Mutations in a minibinder against a DUF7683 domain-containing protein

The target was a DUF7683 domain-containing protein from the Rhizobium/Agrobacterium group.

Target sequence: MQKVERYIASFEKTGSRLLIKKVRIPGDDLEYLKTIFAVKDDDPCMYDYYDLTEDLAEKLIERYGFEFSFSEFDYALGAEAV

Starting binder sequence: MVIRVKLSDDGKTLTIYPQNVPPDATERNIRSQAKIILKYLKLFAKRNGLPLNIVVEAEDPEALEILRRELEAFRSSQ

This is the structural model for those sequences.
Amino acid sequence: MQKVERYIASFEKTGSRLLIKKVRIPGDDLEYLKTIFAVKDDDPCMYDYYDLTEDLAEKLIERYGFEFSFSEFDYALGAEAV
Amino acid sequence: MVIRVKLSDDGKTLTIYPQNVPPDATERNIRSQAKIILKYLKLFAKRNGLPLNIVVEAEDPEALEILRRELEAFRSSQ
Repeated sequence: MQKVERYIASFEKTGSRLLIKKVRIPGDDLEYLKTIFAVKDDDPCMYDYYDLTEDLAEKLIERYGFEFSFSEFDYALGAEAV
Repeated sequence: MVIRVKLSDDGKTLTIYPQNVPPDATERNIRSQAKIILKYLKLFAKRNGLPLNIVVEAEDPEALEILRRELEAFRSSQ
């Protein structure tokens, strides 16, 4: 079975550099993530990208301790083979 | 997949490099990823007043074709 990890990608809204940063989501939490992002049956492995809303960010802060600044960044959840 | 980016020295061309695509990912998965990434890259360019030209480079020819097609669709929808 190929290992796949989920991550939060951040996209800088403005600045002198184009920055895309990545923070890995720890653990084997696929079913939790599918639940809070309301993943549909046509993406059973959760390989799509999903926009992160402020409400979703609050849940991720509670569970993982991430930091978000929606005034400075847009965010999305992605997946990559490792 | 993860996207690495490189801005040209003249600041006018952004090359995107898709990496680490899960081997069982479908075309729909790849298109979903491309749509959101392109959306945010375009928003960045607009917010900074940059006339960015976006191009794709990838070693996997199937992924390259899918992403180039999605980039063309993205340009047509703007």

Nothing was measured in the laboratory; all structures and all effects on binding were predicted by a model.

The first round introduced M1F/N48Q into the starting binder. M1, at the amino terminus, had hydrogen-bonded through its backbone to target Y7 and A79, while N48, in the first helix, had touched target T14 and bonded to the backbone of G15. Predicted binding after these mutations was essentially unchanged, and they were not kept. F1 made the same backbone bonds, and Q48 still reached G15 while leaning on target S16. Both replacements apparently preserved the useful chemistry.

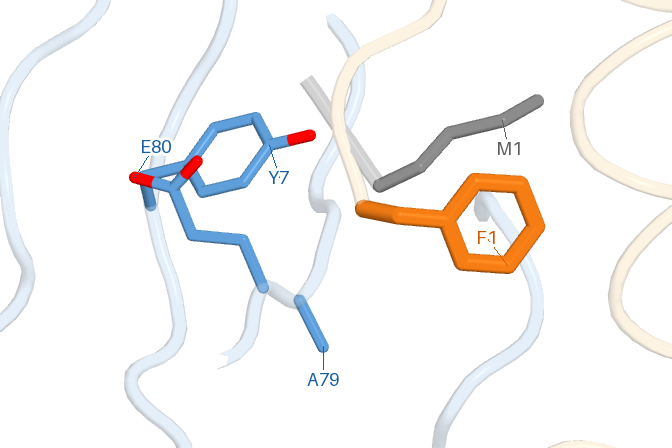
M1F beside target Y7, A79 and E80, with the old side chain in gray, the new one in orange and target residues in blue. Dashes in these pictures mark polar contacts in a single prediction; only those that persist from model to model count as bonds in the text.

The next round tested D24A/Y40L. Binder D24, in the loop before the first helix, had rested against target Y47 and hydrogen-bonded to it. Y40, within that helix, had lain against target F11 and D74 and bonded to D51. The pair greatly reduced predicted binding relative to the best design so far. The model found no reliable placement for the binder. Losing a polar loop contact or an aromatic ring could each have been responsible.

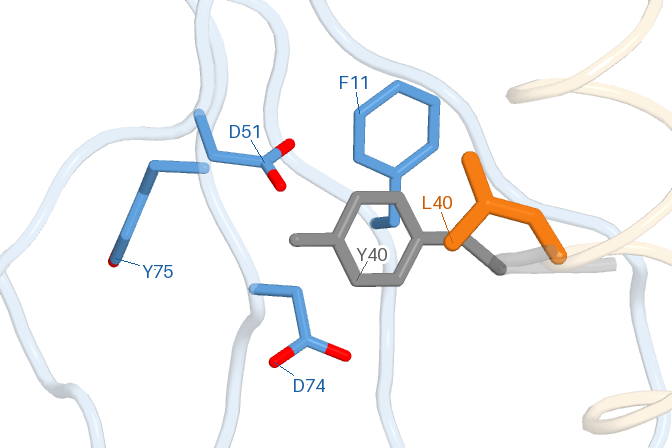
Y40L with target F11, D51, D74 and Y75.

R4E reversed a charge in the binder's first strand, where R4 had no consistent contact with the target. The variant was predicted to bind neither more strongly nor more weakly, and was set aside. E4 also stayed clear of the target, which probably explained the tolerance.

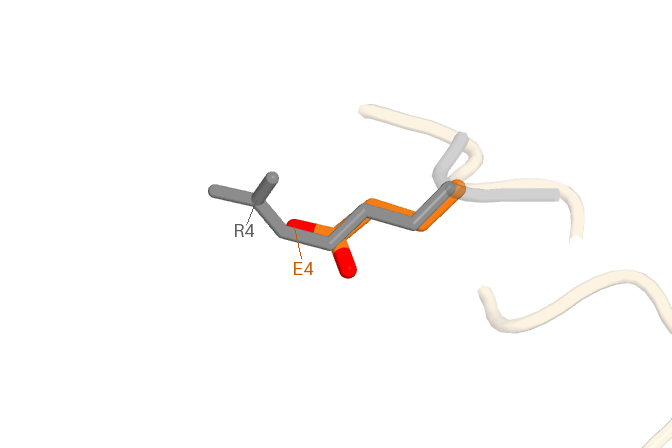
R4E, with no target residue near enough to be drawn.

Y40E replaced the binder tyrosine that lay against target F11 and D74 and bonded to D51. According to the model, this lowered affinity. E40 still touched F11, but it brought a negative charge close to both target aspartates. Repulsion, together with the loss of the ring's broad packing surface, was the likely cause.

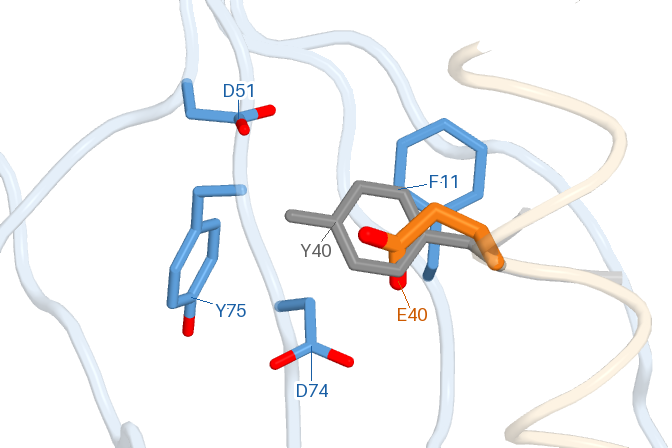
Y40E with target F11, D51, D74 and Y75.

In A25Y/R47Q, the binder's loop residue A25 had only grazed target Y47, whereas R47, late in the first helix, had formed a salt bridge with target D74 and lain against the like-charged K13. This form performed far worse in the prediction than the best design so far, and no dependable complex emerged. The tyrosine may have crowded the loop, or the glutamine may have cost a useful charge pair; the two were not tested separately.

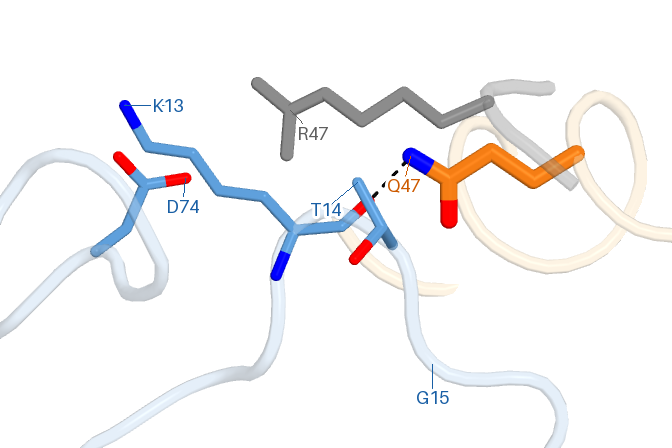
R47Q with target K13, T14, G15 and D74.

Y40G removed the whole side chain that the binder had presented to target F11, D51 and D74. Predicted binding after this single mutation was sharply reduced, and the binder could not be placed with confidence. Glycine offers no side-chain packing and tends to destabilize helices, so both the interface and the helix supporting it may have suffered.

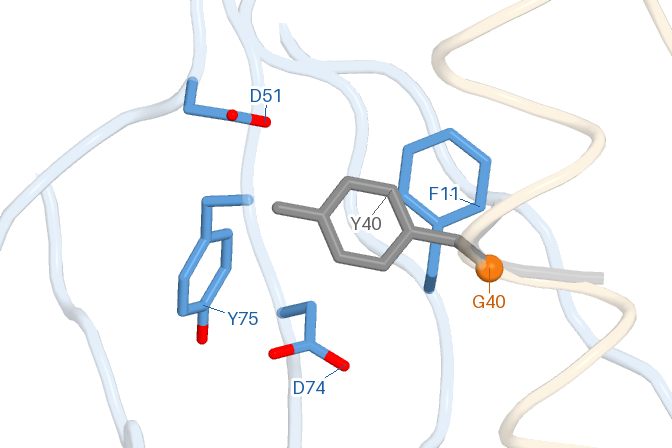
Y40G, laid onto the earlier design's pose, with target F11, D51, D74 and Y75.

N29H/N48Y altered both ends of the binder's first helix. N29 had hydrogen-bonded to target D43 and D48 and rested on Y47, and N48 had met target T14 and G15. The modelled effect was a large loss of binding, with no trustworthy pose to inspect. Rings may have fitted poorly where small amides had bonded to target loops, although neither mutation could be blamed individually.

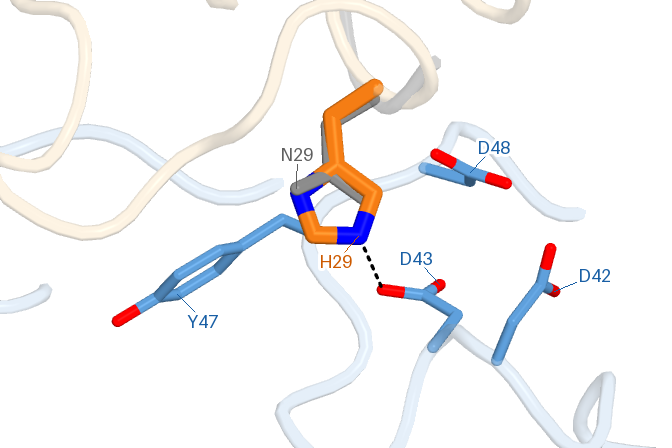
N29H with target D42, D43, Y47 and D48.

M1R/Y40F changed the binder terminus, bonded to target Y7 and A79, and removed the hydroxyl from the tyrosine beside target F11, D51 and D74. The variant was predicted to be a weaker binder than the best design so far. R1 traded its backbone bonds for one to target K22. F40 stayed against F11 and D74 and reached Y75, but could not bond to D51. That bond had also vanished in the first round without a penalty, so the displaced terminus was a plausible contributor.

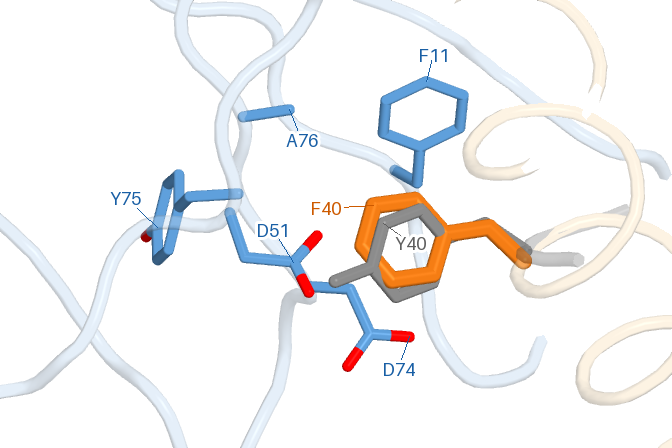
Y40F with target F11, D51, D74, Y75 and A76.

D24P placed proline in the binder loop, where aspartate had touched and hydrogen-bonded to target Y47. The model indicated lower affinity. P24 merely brushed target Q2 and A81, and the binder shifted, losing the bonds from M1 to target Y7 and A79 and from N20 to target E80. Proline restricts the backbone and has no polar side chain, so it probably both reshaped the loop and left it less well anchored.

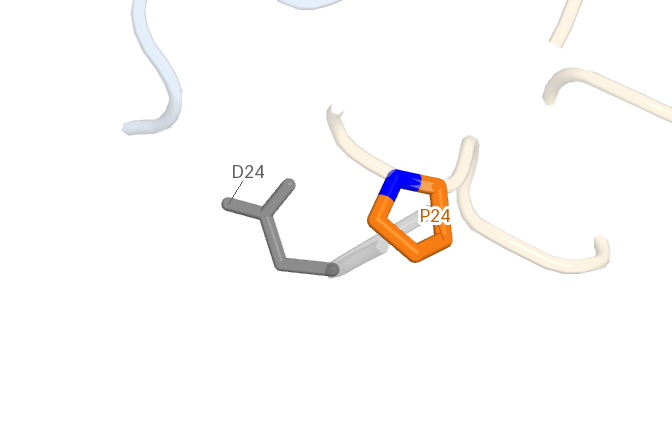
D24P, with the old binder laid onto the new pose and no target residue near enough to be drawn.

M1A/D24S shortened the binder residues that had bonded to target Y7 and A79 and to target Y47, respectively. This form was predicted to perform on a par with the best design so far and was not retained. A1 made only glancing contact, but S24 bonded through its backbone to target Q2 and through its side chain to the backbone of V82. Binder I36 also gained packing against target F11 and A76. These contacts may have offset the losses, suggesting that aspartate was not essential at position 24.

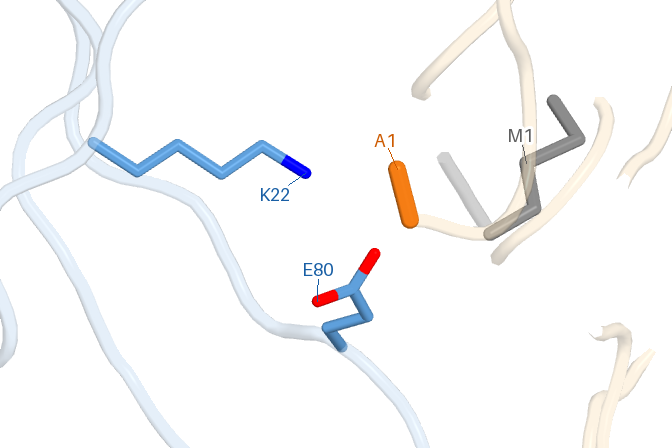
M1A, with the old binder laid onto the new pose, beside target K22 and E80.

D24V/N29V replaced polar binder residues that had both touched target Y47, with D24 bonding to it and N29 bonding to target D43 and D48. Computed binding after these mutations fell steeply. Neither valine held a consistent contact, and binder P22 and Q33 also lost their hold on target Y47. Valine side chains cannot hydrogen-bond and presumably suited this acidic target loop poorly.

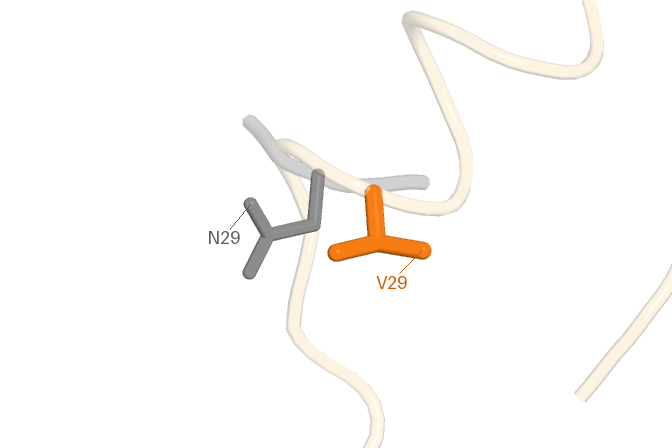
N29V, with the old binder laid onto the new pose and no target residue near enough to be drawn.

P23E/L43K changed a binder loop proline that had rested on target Q2 and a first-helix leucine with no regular target contact. The pair improved predicted binding and was carried forward in the new best design so far. E23 kept the packing on Q2 and added a backbone hydrogen bond to it, while K43 formed a salt bridge with target D74. Replacing proline frees a backbone NH, and lysine complements an acidic surface, so either mutation could have helped.

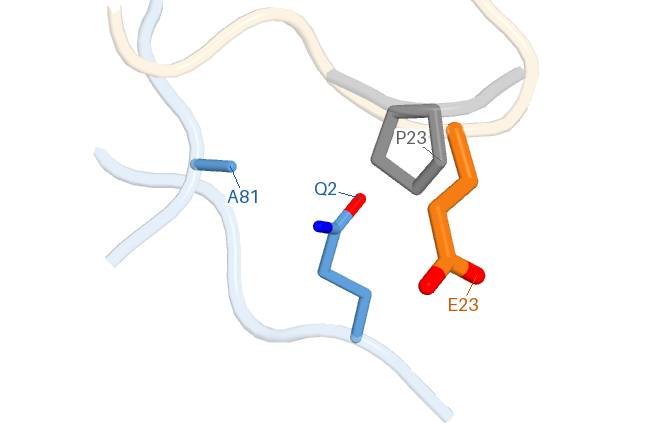
P23E with target Q2 and A81.

A25S/Y40E was built on that design, in which binder A25 skimmed target Y47 and Y40 lay against target F11 and D74. It was predicted to be a much weaker binder. S25 remained at the margin of Y47, while E40 touched F11 and again put a negative charge near D74. Given the earlier result for Y40E alone, the glutamate was the likelier cause, though the serine may have added to the loss.

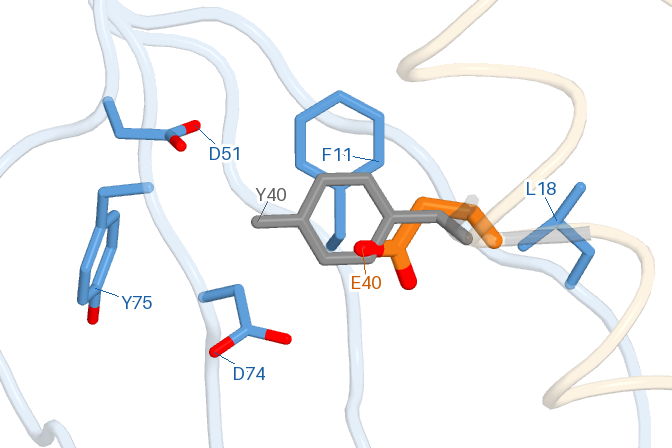
Y40E with target F11, L18, D51, D74 and Y75.

V5L enlarged a residue in the binder's first strand that rested on target L18. In the model, this lowered affinity. L5 touched the same leucine, and the contacts offered no clear explanation. Valine favors strands more than leucine does, so a subtle change in the binder's own structure was one possibility.

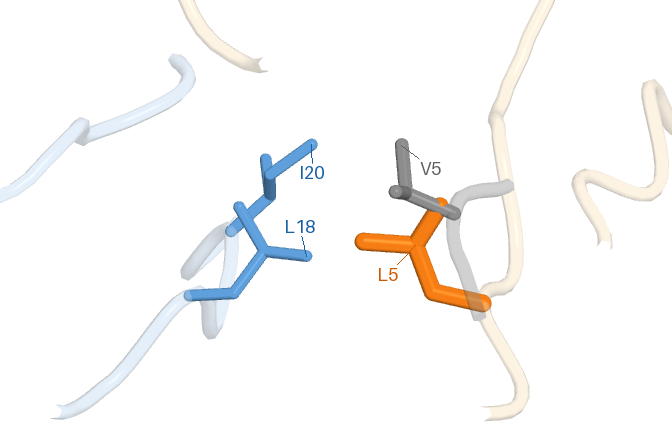
V5L with target L18 and I20.

M1Y/E23R changed binder residues that bonded through their backbones, M1 to target Y7 and A79 and E23 to target Q2. This form performed worse in the prediction than the best design so far. R23 preserved the bond and packing with Q2, but Y1 lost its bonds and only brushed target Y7, Y49 and E80. The loosened terminus may have mattered, although M1A/D24S had lost the same bonds without a net cost, and the charge reversal could not be excluded.

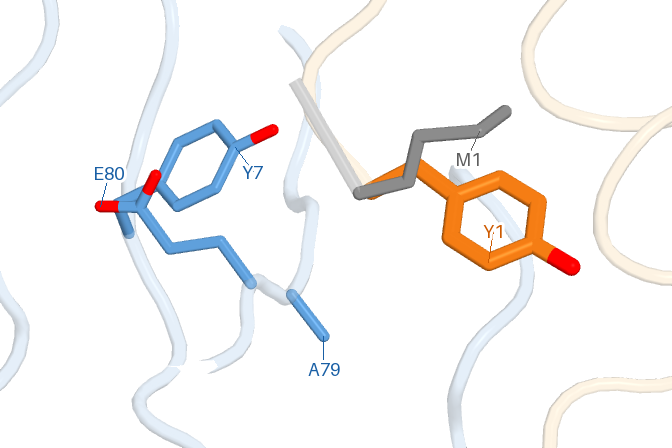
M1Y with target Y7, A79 and E80.

S32N altered a residue in the binder's first helix that touched target D48 and hydrogen-bonded to the backbone of Y49. Predicted binding after the mutation was about the same, and serine was kept. N32 reproduced both interactions, suggesting that either small polar side chain could serve.

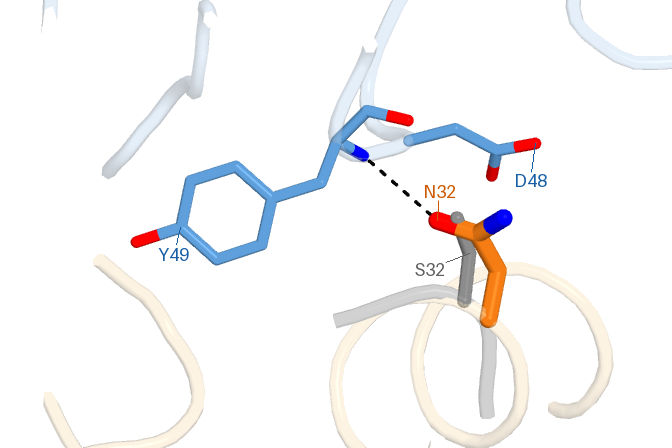
S32N with target D48 and Y49.

E23Q removed the charge from the binder loop residue that lay against target Q2 and bonded to it through the backbone. It did essentially nothing to predicted binding and was not adopted. Q23 made the same contacts, which implied that the negative charge contributed little.

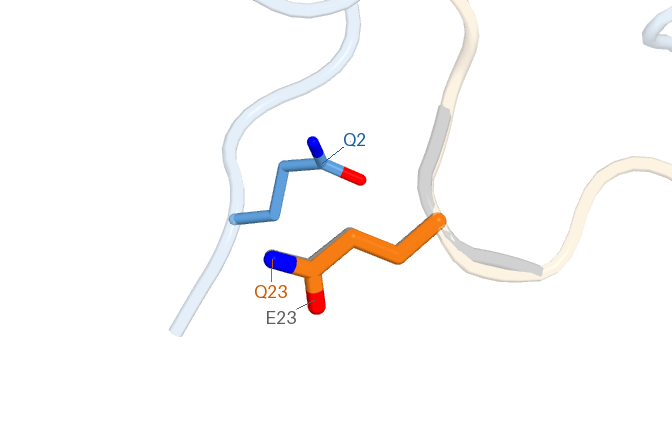
E23Q with target Q2.

E62R reversed a charge in the binder's second helix, at a position with no lasting target contact. Built from the best design so far, the variant was predicted to be the stronger binder, and it was carried forward. R62 made no lasting contact either, but the interface shifted. Binder Y40 left target D74, gaining packing on I20 and a hydrogen bond to the backbone of L19; binder F44 reached target S16, and the K43 salt bridge disappeared. The contacts did not explain how this arose, though added positive charge may have suited the acidic target.

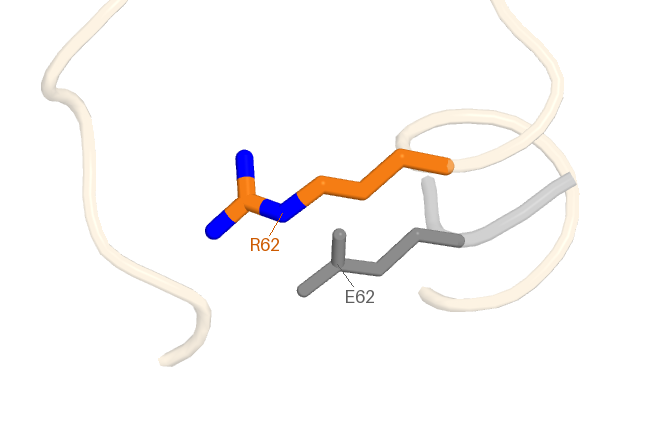
E62R, with no target residue near enough to be drawn.

L41V/F44A trimmed hydrophobic residues in the binder's first helix. L41 had been only lightly in contact with target L18, while F44 had covered target S16, R17 and L18. The model predicted a large drop in affinity. V41 lost contact, A44 scarcely reached L18, and binder Y40 gave up its interactions with target L19 and I20. Removal of the phenyl ring probably opened this hydrophobic patch, but the valine could also have disturbed the helix.

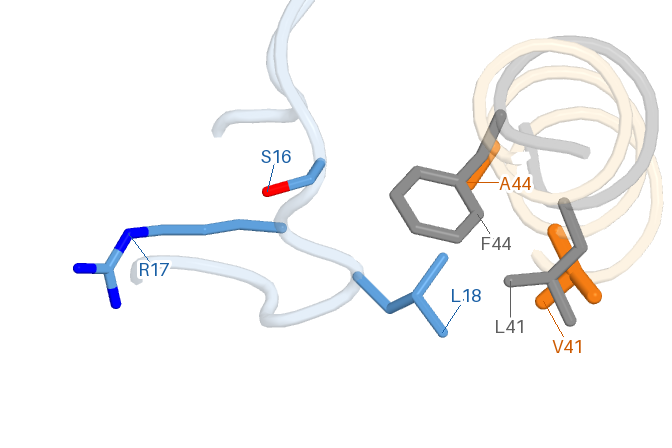
L41V/F44A with target S16, R17 and L18.

The best design overall carried P23E/L43K/E62R. It was predicted to bind far better than the starting design, with a confidently modelled interface.

Final binder sequence: MVIRVKLSDDGKTLTIYPQNVPEDATERNIRSQAKIILKYLKKFAKRNGLPLNIVVEAEDPRALEILRRELEAFRSSQ

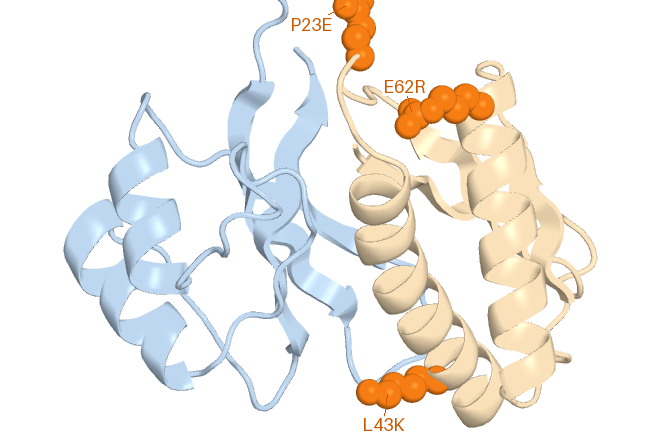
The final complex, with the target in pale blue, the binder in pale orange and side chains that differ from the start as orange spheres.

Taken together, the predictions favored hydrophobic coverage of target F11, L18 and I20, supplied mainly by binder Y40 and F44 with I36, I37 and V5. The evidence was firmest for keeping an aromatic residue at position 40 and avoiding glutamate or glycine there. Valine was preferred to leucine at position 5, and shrinking positions 41 and 44 together was strongly disfavored.

Around target D42, D43, Y47 and D48, the favored designs offered R28 for salt bridges and small hydrogen-bonding side chains at positions 24, 29 and 32. Proline at 24, or valines at both 24 and 29, weakened predicted binding. At the edges, the favored designs made backbone bonds from position 1 to target Y7 and A79 and from glutamate or glutamine at 23 to target Q2, while R47 and an amide at 48 engaged the target backbone from E12 to G15. Added positive charge at positions 43 and 62 accompanied the predicted gains, but only E62R was tested alone, and it appeared to act without touching the target.